# Shaping a nanobody against a bacterial transcriptional regulator

A tryptophan in a loop, the only one in the target's sequence, marks the site studied here. The target is a transcriptional regulator from Alphaproteobacteria, and the binder is a nanobody (VHH) of 121 residues.

Target sequence: MLSGIQIKMARSALDWSLKDLADACGLSEKTIRRLESERMIQSTTVKTLTLVKSTLEAAGIEFLGTPDDRPGIRIGRPSSKCE

Starting nanobody: QVQLQESGGGLVQAGGSLRLSCAASGTSDIILLMGWYRQAPGKEREFVAAIHLLGYANYADSVKGRFTISRDNAKNTVYLQMNSLKPEDTAVYYCAVKAVPRRSYRLYSYWGQGTQVTVSS

Here is the predicted structure of the unmutated complex.
Amino acid sequence: MLSGIQIKMARSALDWSLKDLADACGLSEKTIRRLESERMIQSTTVKTLTLVKSTLEAAGIEFLGTPDDRPGIRIGRPSSKCE
Amino acid sequence: QVQLQESGGGLVQAGGSLRLSCAASGTSDIILLMGWYRQAPGKEREFVAAIHLLGYANYADSVKGRFTISRDNAKNTVYLQMNSLKPEDTAVYYCAVKAVPRRSYRLYSYWGQGTQVTVSS
Repeated sequence: MLSGIQIKMARSALDWSLKDLADACGLSEKTIRRLESERMIQSTTVKTLTLVKSTLEAAGIEFLGTPDDRPGIRIGRPSSKCE
Repeated sequence: QVQLQESGGGLVQAGGSLRLSCAASGTSDIILLMGWYRQAPGKEREFVAAIHLLGYANYADSVKGRFTISRDNAKNTVYLQMNSLKPEDTAVYYCAVKAVPRRSYRLYSYWGQGTQVTVSS
């Protein structure tokens, strides 16, 4: 479960615009804007939240906490093996 | 830099089928979205279809039910199966990807050089 502010934090940390995140997910900017406005994301589709969460995680974001308990993020490197 | 190689274009009669392929090479980037756009002479480039790393696909209304997009993540290759082709599908088809380098957070867009699809009536 995520909050809209956790998505906004993650997108900002990557320096991605709304359009960048929408494009990376294959979703509309309207959809991203709606999700970011929700304190506790209770989307009607698990698919949409899964797409956004997985996209941000693939780009290096770790989500921490819950909407009700210290919601945050940690920034890492996208999928690194020290190569 | 990511290199995109399209293939599978050509000349086909209306009602026929073609399968386009696009392979991404020269990269360890995480390829988040792969897709196809097309441009007919005198028209603006338009979206056709895209498929996410998780396998979810989106289509333009004009191709729904006729075109199917798929991807092979192990090969970084996207496919477009085009069935029931119409003369209006005639265009140069461009592969496009959105990717994140392993050592950067920046989102990059890459485009192929295009492959011609011609549908005769």

Besides that tryptophan, Trp16, the target offers helical stretches around Ala24 and Thr55 and a tail around Pro78. Numbering runs sequentially along each chain and follows no antibody scheme. All structures and binding effects here are predicted by computation, and none is measured in a laboratory.

Each mutant is built on and compared with the baseline, the best nanobody so far. Substitutions carry forward only when the mutant improves on it.

## Mutant 1

Val100, in the nanobody's CDR3, rests against target Trp16. Does isoleucine in place of Val100 bring stronger predicted binding than the baseline's?

Result: No, predicted binding roughly matches the baseline. Isoleucine keeps the contact and also reaches target Ala59 and Pro78, but the extra packing apparently adds little.

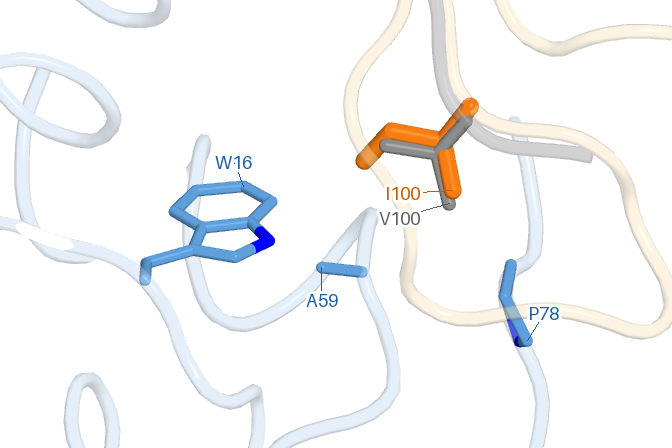
Isoleucine (orange) in place of Val100 (gray), with target Trp16, Ala59 and Pro78 in blue. In every panel, a dashed line is a polar contact in that particular model; the text counts only contacts that most of the models share.

## Mutant 2

Nanobody Leu33 lies against target Gly26, and Lys98 forms a salt bridge with target Asp23. How would you characterise the outcome of valine in place of Leu33 with arginine in place of Lys98?

Result: Modelled binding is essentially unchanged. Valine meets target Ala24 instead, while arginine stays against Asp23 without the salt bridge, which suggests that the bridge is dispensable.

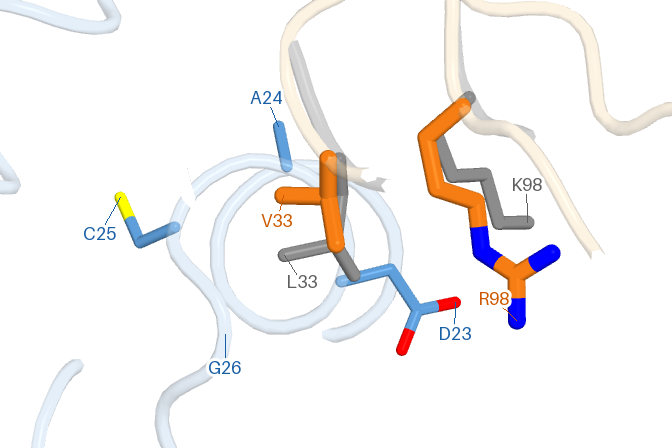
Valine in place of Leu33 and arginine in place of Lys98, beside target Asp23 through Gly26.

## Mutant 3

Nanobody Leu32 grazes target Trp16, Ala24, Thr55 and Ala58, and nanobody Arg106 just reaches the same tryptophan. Would phenylalanine in place of Leu32 and tyrosine in place of Arg106 leave binding unaffected?

Result: No, binding is predicted to drop. Phenylalanine presses against leucine's former neighbours and target Ala59, while tyrosine only brushes target Asp15. The ring at 32 may crowd the site, or the arginine's charge may be missed.

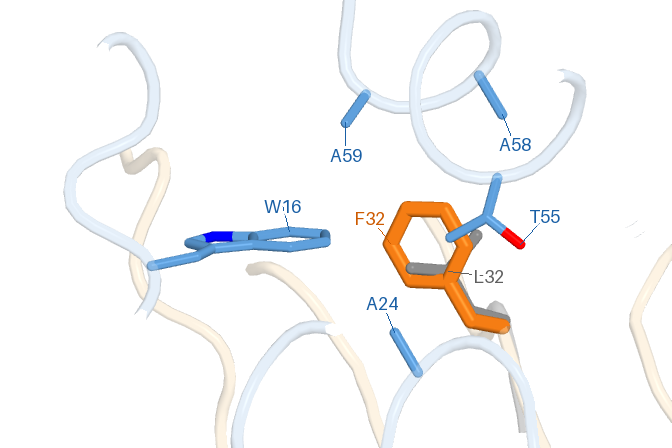
Phenylalanine in place of Leu32, among target Trp16, Ala24, Thr55, Ala58 and Ala59.

## Mutant 4

Leu107 of CDR3 sits against target Trp16, Asp20 and Ala24. Does tyrosine in place of Leu107 strengthen predicted binding?

Result: No, predicted binding weakens greatly. Tyrosine hydrogen-bonds to target Asp20 but loses Ala24. Nanobody Arg106 gains a salt bridge to target Asp15, while Lys98 loses its own and Leu33 leaves target Gly26. The larger ring probably shifts the loops out of their fit.

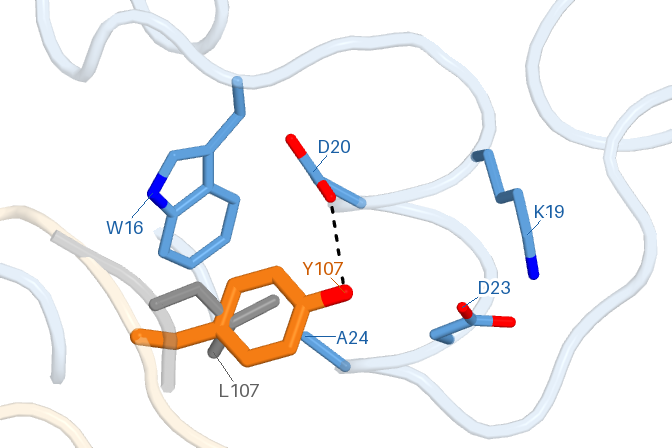
Tyrosine in place of Leu107, near target Trp16, Asp20, Asp23 and Ala24.

## Mutant 5

Tyr105 of CDR3 nestles among target Leu14, Ile75, Gly76 and Pro78. It hydrogen-bonds to the Gly76 backbone, and its own backbone bonds to target Trp16. What is the binding outcome of leucine in place of Tyr105?

Result: Computed binding is impaired. Leucine retains target Leu14 and the backbone bond to Trp16 but loses Ile75, Gly76 and Pro78. It probably lacks the reach and the hydroxyl needed to span this pocket.

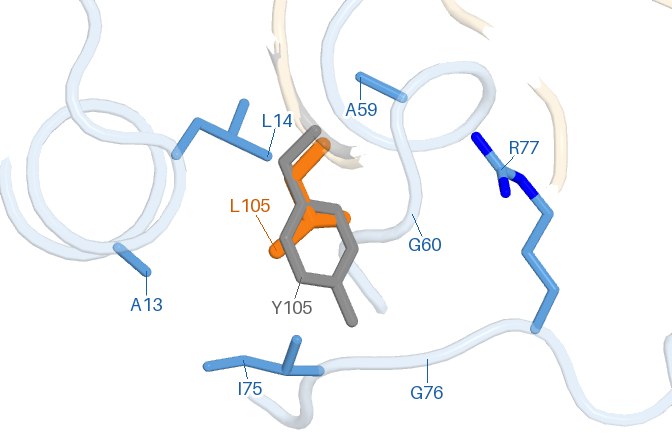
Leucine in place of Tyr105, with target residues including Leu14, Ile75 and Gly76.

## Mutant 6

Ile30 of CDR1 leans on target Ala58. Is it true that serine in place of Ile30 would leave binding unaffected?

Result: Yes, predicted binding is essentially unaffected. Serine hydrogen-bonds to the backbone of target Ala58 and Ser79, so polar contacts may make up for the lost hydrophobic one.

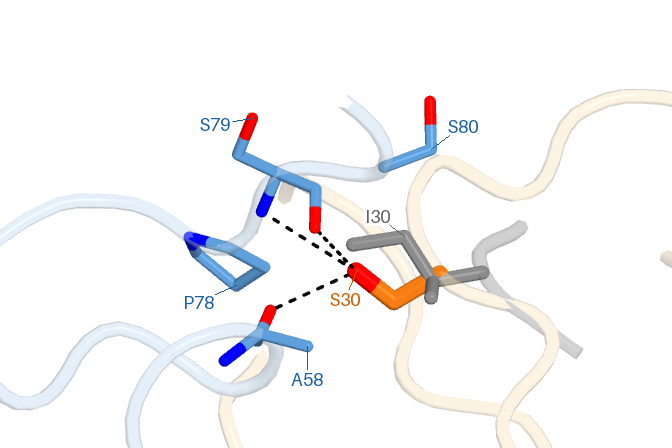
Serine in place of Ile30, near target Ala58, Pro78, Ser79 and Ser80.

## Mutant 7

In CDR3, Arg102 hydrogen-bonds to the backbone of target Ser79, and Leu107 covers target Trp16, Asp20 and Ala24. Do valine in place of Arg102 and serine in place of Leu107 bring stronger predicted binding?

Result: No, predicted binding is far weaker, and the mutant cannot be placed reliably on the target. Losing leucine's hydrophobic cover is a plausible cause, though the change at 102 may contribute.

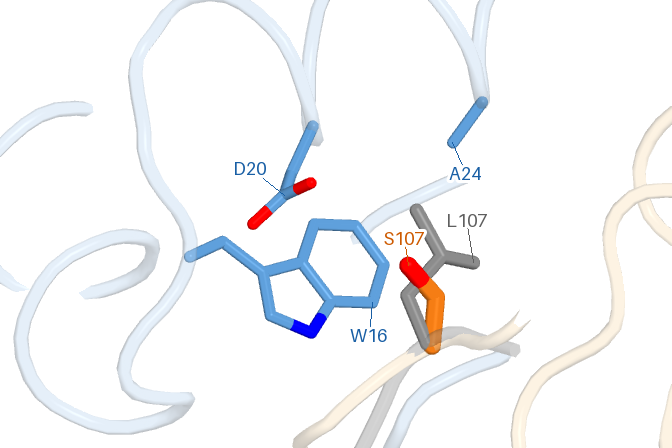
Serine in place of Leu107, laid onto the baseline's pose beside target Trp16, Asp20 and Ala24.

## Mutant 8

Nanobody Leu32 skims the surface around target Trp16, while Leu33 meets target Gly26, Tyr56 target Lys47 and Leu51, and Lys98 target Asp23. What outcome follows from tryptophan in place of Leu32, lysine in place of Leu33, glutamate in place of Tyr56 and arginine in place of Lys98?

Result: Modelled binding is severely impaired, with a complex too uncertain to show contacts. Bulk at 32 or new charges at 33 and 56 could each be responsible.

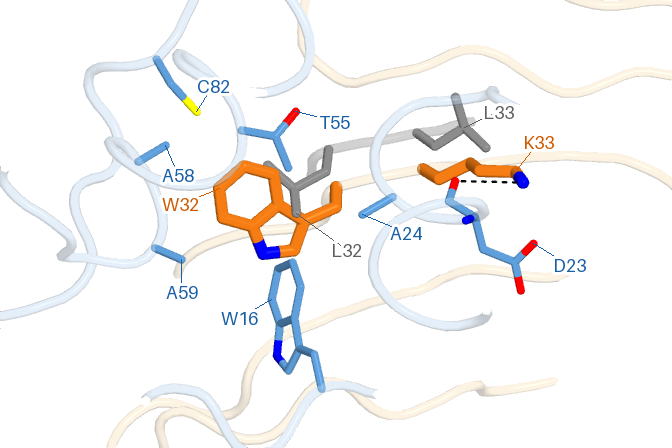
Tryptophan in place of Leu32 and lysine in place of Leu33, near target Trp16, Asp23, Ala24 and Thr55.

## Mutant 9

Nanobody Leu33 touches target Gly26, Val100 touches target Trp16, Ser104 brushes target Arg77 and Pro78, and Tyr105 spans from target Leu14 to Gly76. Would binding be unaffected by serine in place of Leu33, methionine in place of Val100, glutamine in place of Ser104 and valine in place of Tyr105?

Result: No, binding is expected to fall sharply. No dependable arrangement emerges, but Mutant 5 suggests that removing the tyrosine is part of the cause.

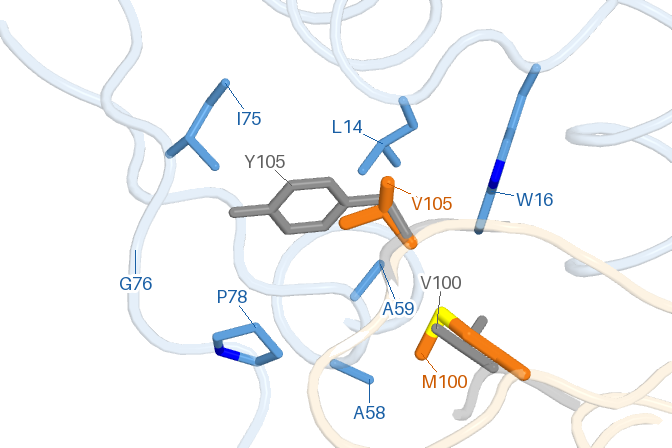
Valine in place of Tyr105 and methionine in place of Val100, near target Leu14, Trp16, Ile75 and Pro78.

## Mutant 10

Ser28 and Asp29 of CDR1 make no lasting contact with the target. Do glycine in place of Ser28 and asparagine in place of Asp29 strengthen predicted binding?

Result: Yes, stronger binding is predicted, and this mutant becomes the baseline. Neither new residue holds onto the target, so contacts do not explain the gain. Glycine's flexibility or the removal of a negative charge might help the loop settle.

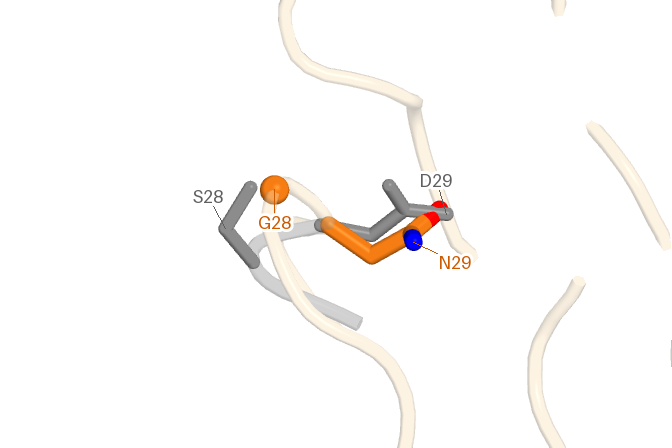
Glycine in place of Ser28 and asparagine in place of Asp29, with no target residue close enough to draw.

## Mutant 11

Asn58 of CDR2 hydrogen-bonds to the backbone of target Gly26, and Lys98 pairs with target Asp23. How would you characterise binding with lysine in place of Asn58 and proline in place of Lys98?

Result: Predicted binding is greatly impaired. The new lysine touches target Gly26 without the hydrogen bond, proline only grazes target Asp23 and Ala24, and nanobody Ile30 leaves target Ala58. The lost hydrogen bond or a positive charge near target Lys47 may be costly, though neither substitution is tested alone here.

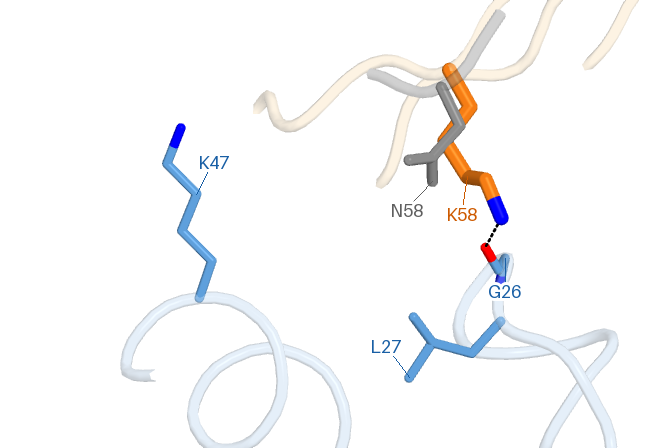
Lysine in place of Asn58, beside target Gly26, Leu27 and Lys47.

## Mutant 12

Nanobody Leu32 lightly touches the patch around target Ala24 and Ala58. Leu54 rests on target Thr50 and Ser54, Ala57 brushes target Lys47, and Lys98 pairs with target Asp23. Would methionine in place of Leu32, serine in place of Leu54, proline in place of Ala57 and proline in place of Lys98 leave binding unaffected?

Result: No, computed binding rises, and all four substitutions enter the baseline. Methionine settles against target Ala24, Ala58 and Ala59, while serine makes only glancing contact. The Pro57 backbone hydrogen-bonds to target Lys47, and Pro98 trades the salt bridge for contact with target Ala24. Flexible methionine may suit the alanine patch, but the credit belongs to the group.

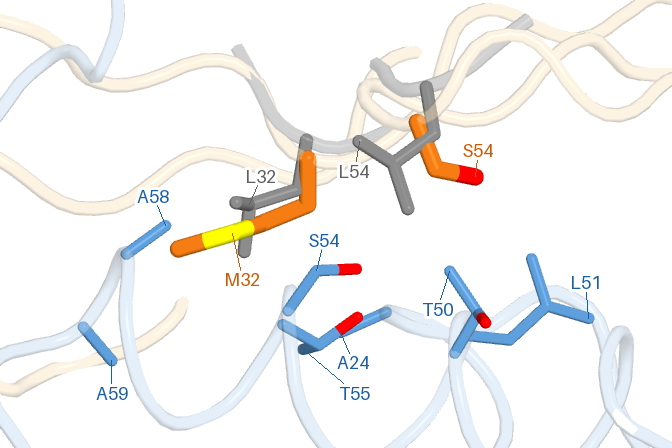
Methionine in place of Leu32 and serine in place of Leu54, near target Ala24, Thr50, Ser54, Ala58 and Ala59.

## Mutant 13

Nanobody Tyr105 still contacts target Leu14, Ile75 and Pro78 and hydrogen-bonds to Trp16 and Gly76. Does glutamine in place of Tyr105 bring stronger predicted binding?

Result: No, predicted binding weakens greatly. Glutamine keeps only target Leu14 and the backbone bond to Trp16. Elsewhere, nanobody Ile30, Met32 and Val100 also lose contacts. A flexible polar side chain apparently cannot replace the ring, which may brace neighbouring parts of the interface.

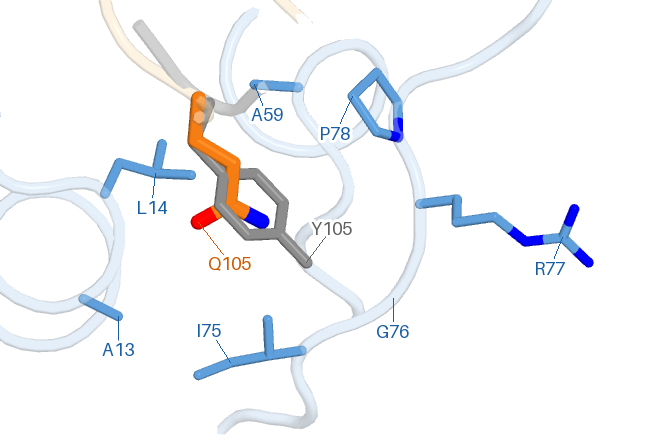
Glutamine in place of Tyr105, near target Leu14, Ile75, Gly76 and Pro78.

## Mutant 14

Nanobody Leu33 now only skims target Asp23 through Gly26. What is the binding outcome of aspartate in place of Leu33?

Result: Modelled binding is severely impaired, and the nanobody's placement becomes uncertain. A carboxylate here would probably be repelled by target Asp23 and partly cut off from water. Even a position in light contact can restrict the choice of chemistry.

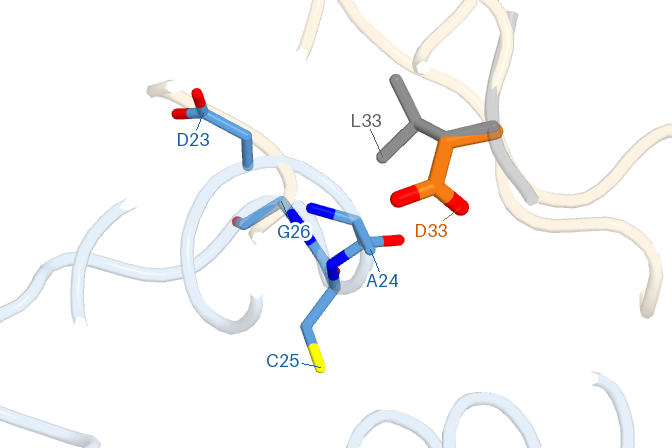
Aspartate in place of Leu33, laid onto the baseline's pose beside target Asp23 through Gly26.

## Mutant 15

Nanobody Ile30 now lies along target Pro78, Ser79 and Ser80. Is it true that valine in place of Ile30 would leave binding unaffected?

Result: Yes, predicted binding stays about the same. Valine touches the same residues, so isoleucine's extra carbon seems unnecessary.

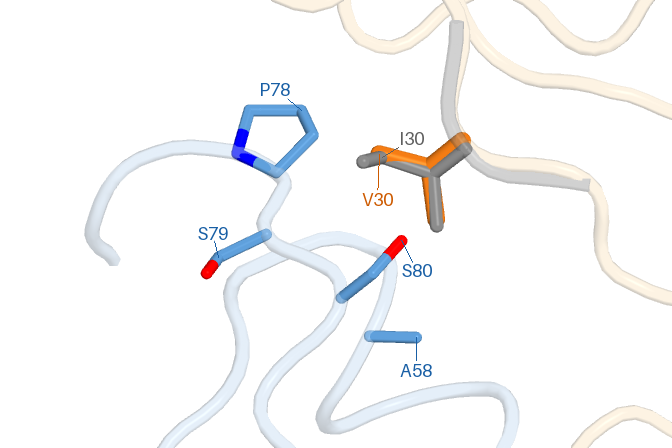
Valine in place of Ile30, with target Ala58, Pro78, Ser79 and Ser80.

## Mutant 16

Nanobody Ile30 lies along the target's tail, and nanobody Ser54 grazes the helix around target Leu51. Pro57 bonds to target Lys47, and Pro98 meets target Ala24. Do leucine in place of Ile30, threonine in place of Ser54, methionine in place of Pro57 and lysine in place of Pro98 strengthen predicted binding?

Result: No, predicted binding weakens. Leucine leaves the tail for target Ala58, threonine remains peripheral, and methionine loses the Lys47 bond. Lysine regains the salt bridge to target Asp23, but nanobody Met32 and Tyr56 lose some packing. A looser fit across CDR1 and CDR2 may explain the decline.

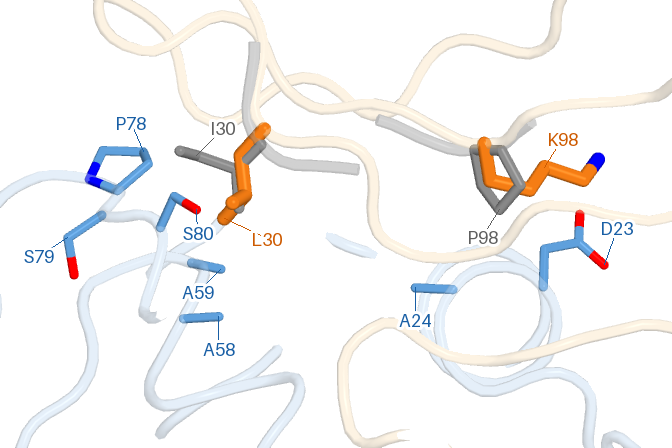
Leucine in place of Ile30 and lysine in place of Pro98, near target Asp23, Ala24, Ala58 and Pro78.

## Mutant 17

Tyr56 of CDR2 lies across target Lys47, Thr50 and Leu51, while Ser104 of CDR3 brushes target Pro78. How would you characterise the outcome of alanine in place of Tyr56 with methionine in place of Ser104?

Result: Computed binding is impaired. Alanine scarcely reaches target Leu51, and methionine only brushes Pro78. Nanobody Pro57 loses its hydrogen bond, and Val100 leaves target Trp16 and Pro78. Uncovering the helix seems the likelier cause, although methionine may share the blame.

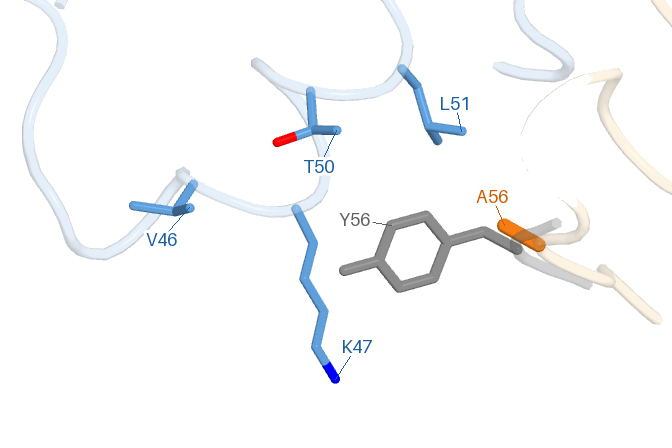
Alanine in place of Tyr56, facing target Val46, Lys47, Thr50 and Leu51.

## Mutant 18

Pro98 of CDR3 rests on target Ala24. Would lysine in place of Pro98, restoring the starting residue, leave binding unaffected?

Result: Yes, expected binding is essentially unaffected, so proline stays. The salt bridge to target Asp23 returns, as does nanobody Leu33's contact with target Gly26, while Pro57 loses its bond to target Lys47. These effects may cancel, suggesting that position 98 does not drive the outcomes of Mutants 11, 12 and 16.

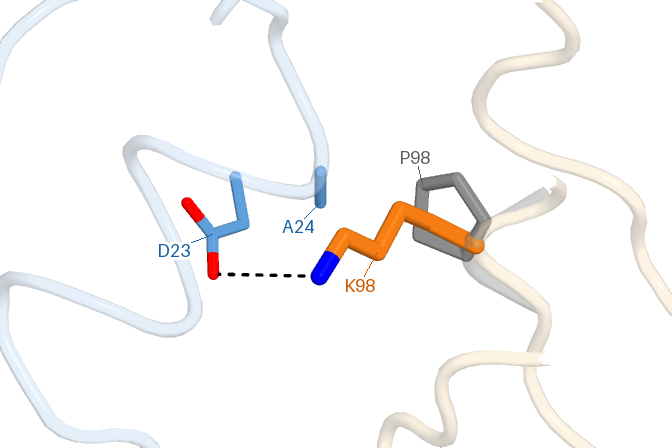
Lysine in place of Pro98, beside target Asp23 and Ala24.

## Mutant 19

Tyr108 of CDR3 has no persistent contact with the target. Does arginine in place of Tyr108 bring stronger predicted binding than the baseline's?

Result: Yes, stronger binding is predicted, and the substitution is kept. Arginine makes no lasting contact either, so its effect appears indirect. In CDR1, Gly28 and Ile30 gain backbone-to-backbone hydrogen bonds with target Lys81 and Ser79 respectively, and Asn29 takes over target Pro78 from Ile30. Nanobody Ile30 also leaves target Ser80, and Pro57 loses its bond. Pairing with the tail may supply the gain, but the contacts do not show how arginine promotes it.

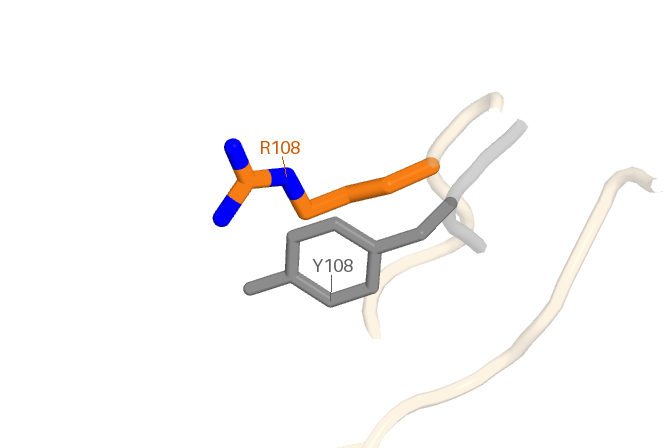
Arginine in place of Tyr108, with no target residue close enough to draw.

## What this target wants from a binder

Mutant 19 is the best design overall, with a confidently modelled interface and far stronger predicted binding than the starting nanobody. Its new residues are Gly28, Asn29, Met32, Ser54, Pro57, Pro98 and Arg108.

Final nanobody: QVQLQESGGGLVQAGGSLRLSCAASGTGNIIMLMGWYRQAPGKEREFVAAIHLSGYPNYADSVKGRFTISRDNAKNTVYLQMNSLKPEDTAVYYCAVPAVPRRSYRLRSYWGQGTQVTVSS

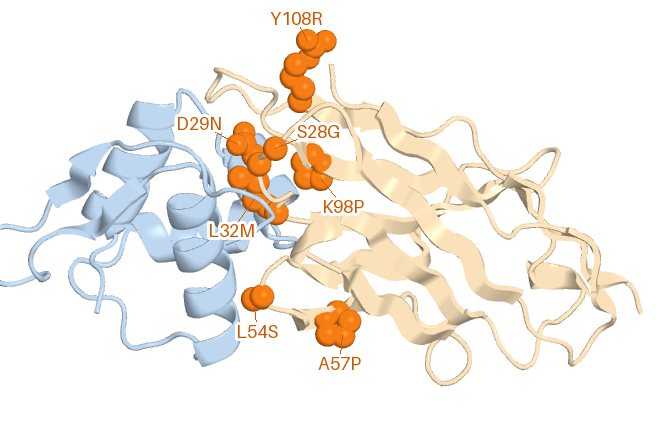
The whole final complex, with the target pale blue, the nanobody pale orange and side chains that differ from the start as orange spheres.

In CDR3, the predictions favor tyrosine at 105, whose ring and hydroxyl suit the span from target Leu14 to Ile75 and Gly76, and a medium-sized aliphatic residue, leucine, at 107 against target Trp16. In CDR2, they favor keeping aromatic Tyr56 across the helix bearing target Leu51, and perhaps Asn58, though both are changed only alongside other residues. Nanobody His52 hydrogen-bonds to target Leu51 and Thr55 but is never varied.

In CDR1, the favored design puts flexible, hydrophobic Met32 on the target's alanine patch, keeps position 33 aliphatic, and pairs its backbone with the target's tail. Gly28 with Asn29, and separately Arg108, improve predicted binding without steady contacts of their own when introduced, so the interface's surroundings deserve attention. There is some latitude at nanobody positions 30, 98 and 100, and the salt bridge to target Asp23 appears optional.

The predictions argue most clearly against leucine or glutamine at nanobody position 105, tyrosine at 107 and aspartate at 33. On the weaker evidence of combined substitutions, they also discourage large aromatic rings at 32, lysine at 58, serine at 107 and removal of the ring at 56.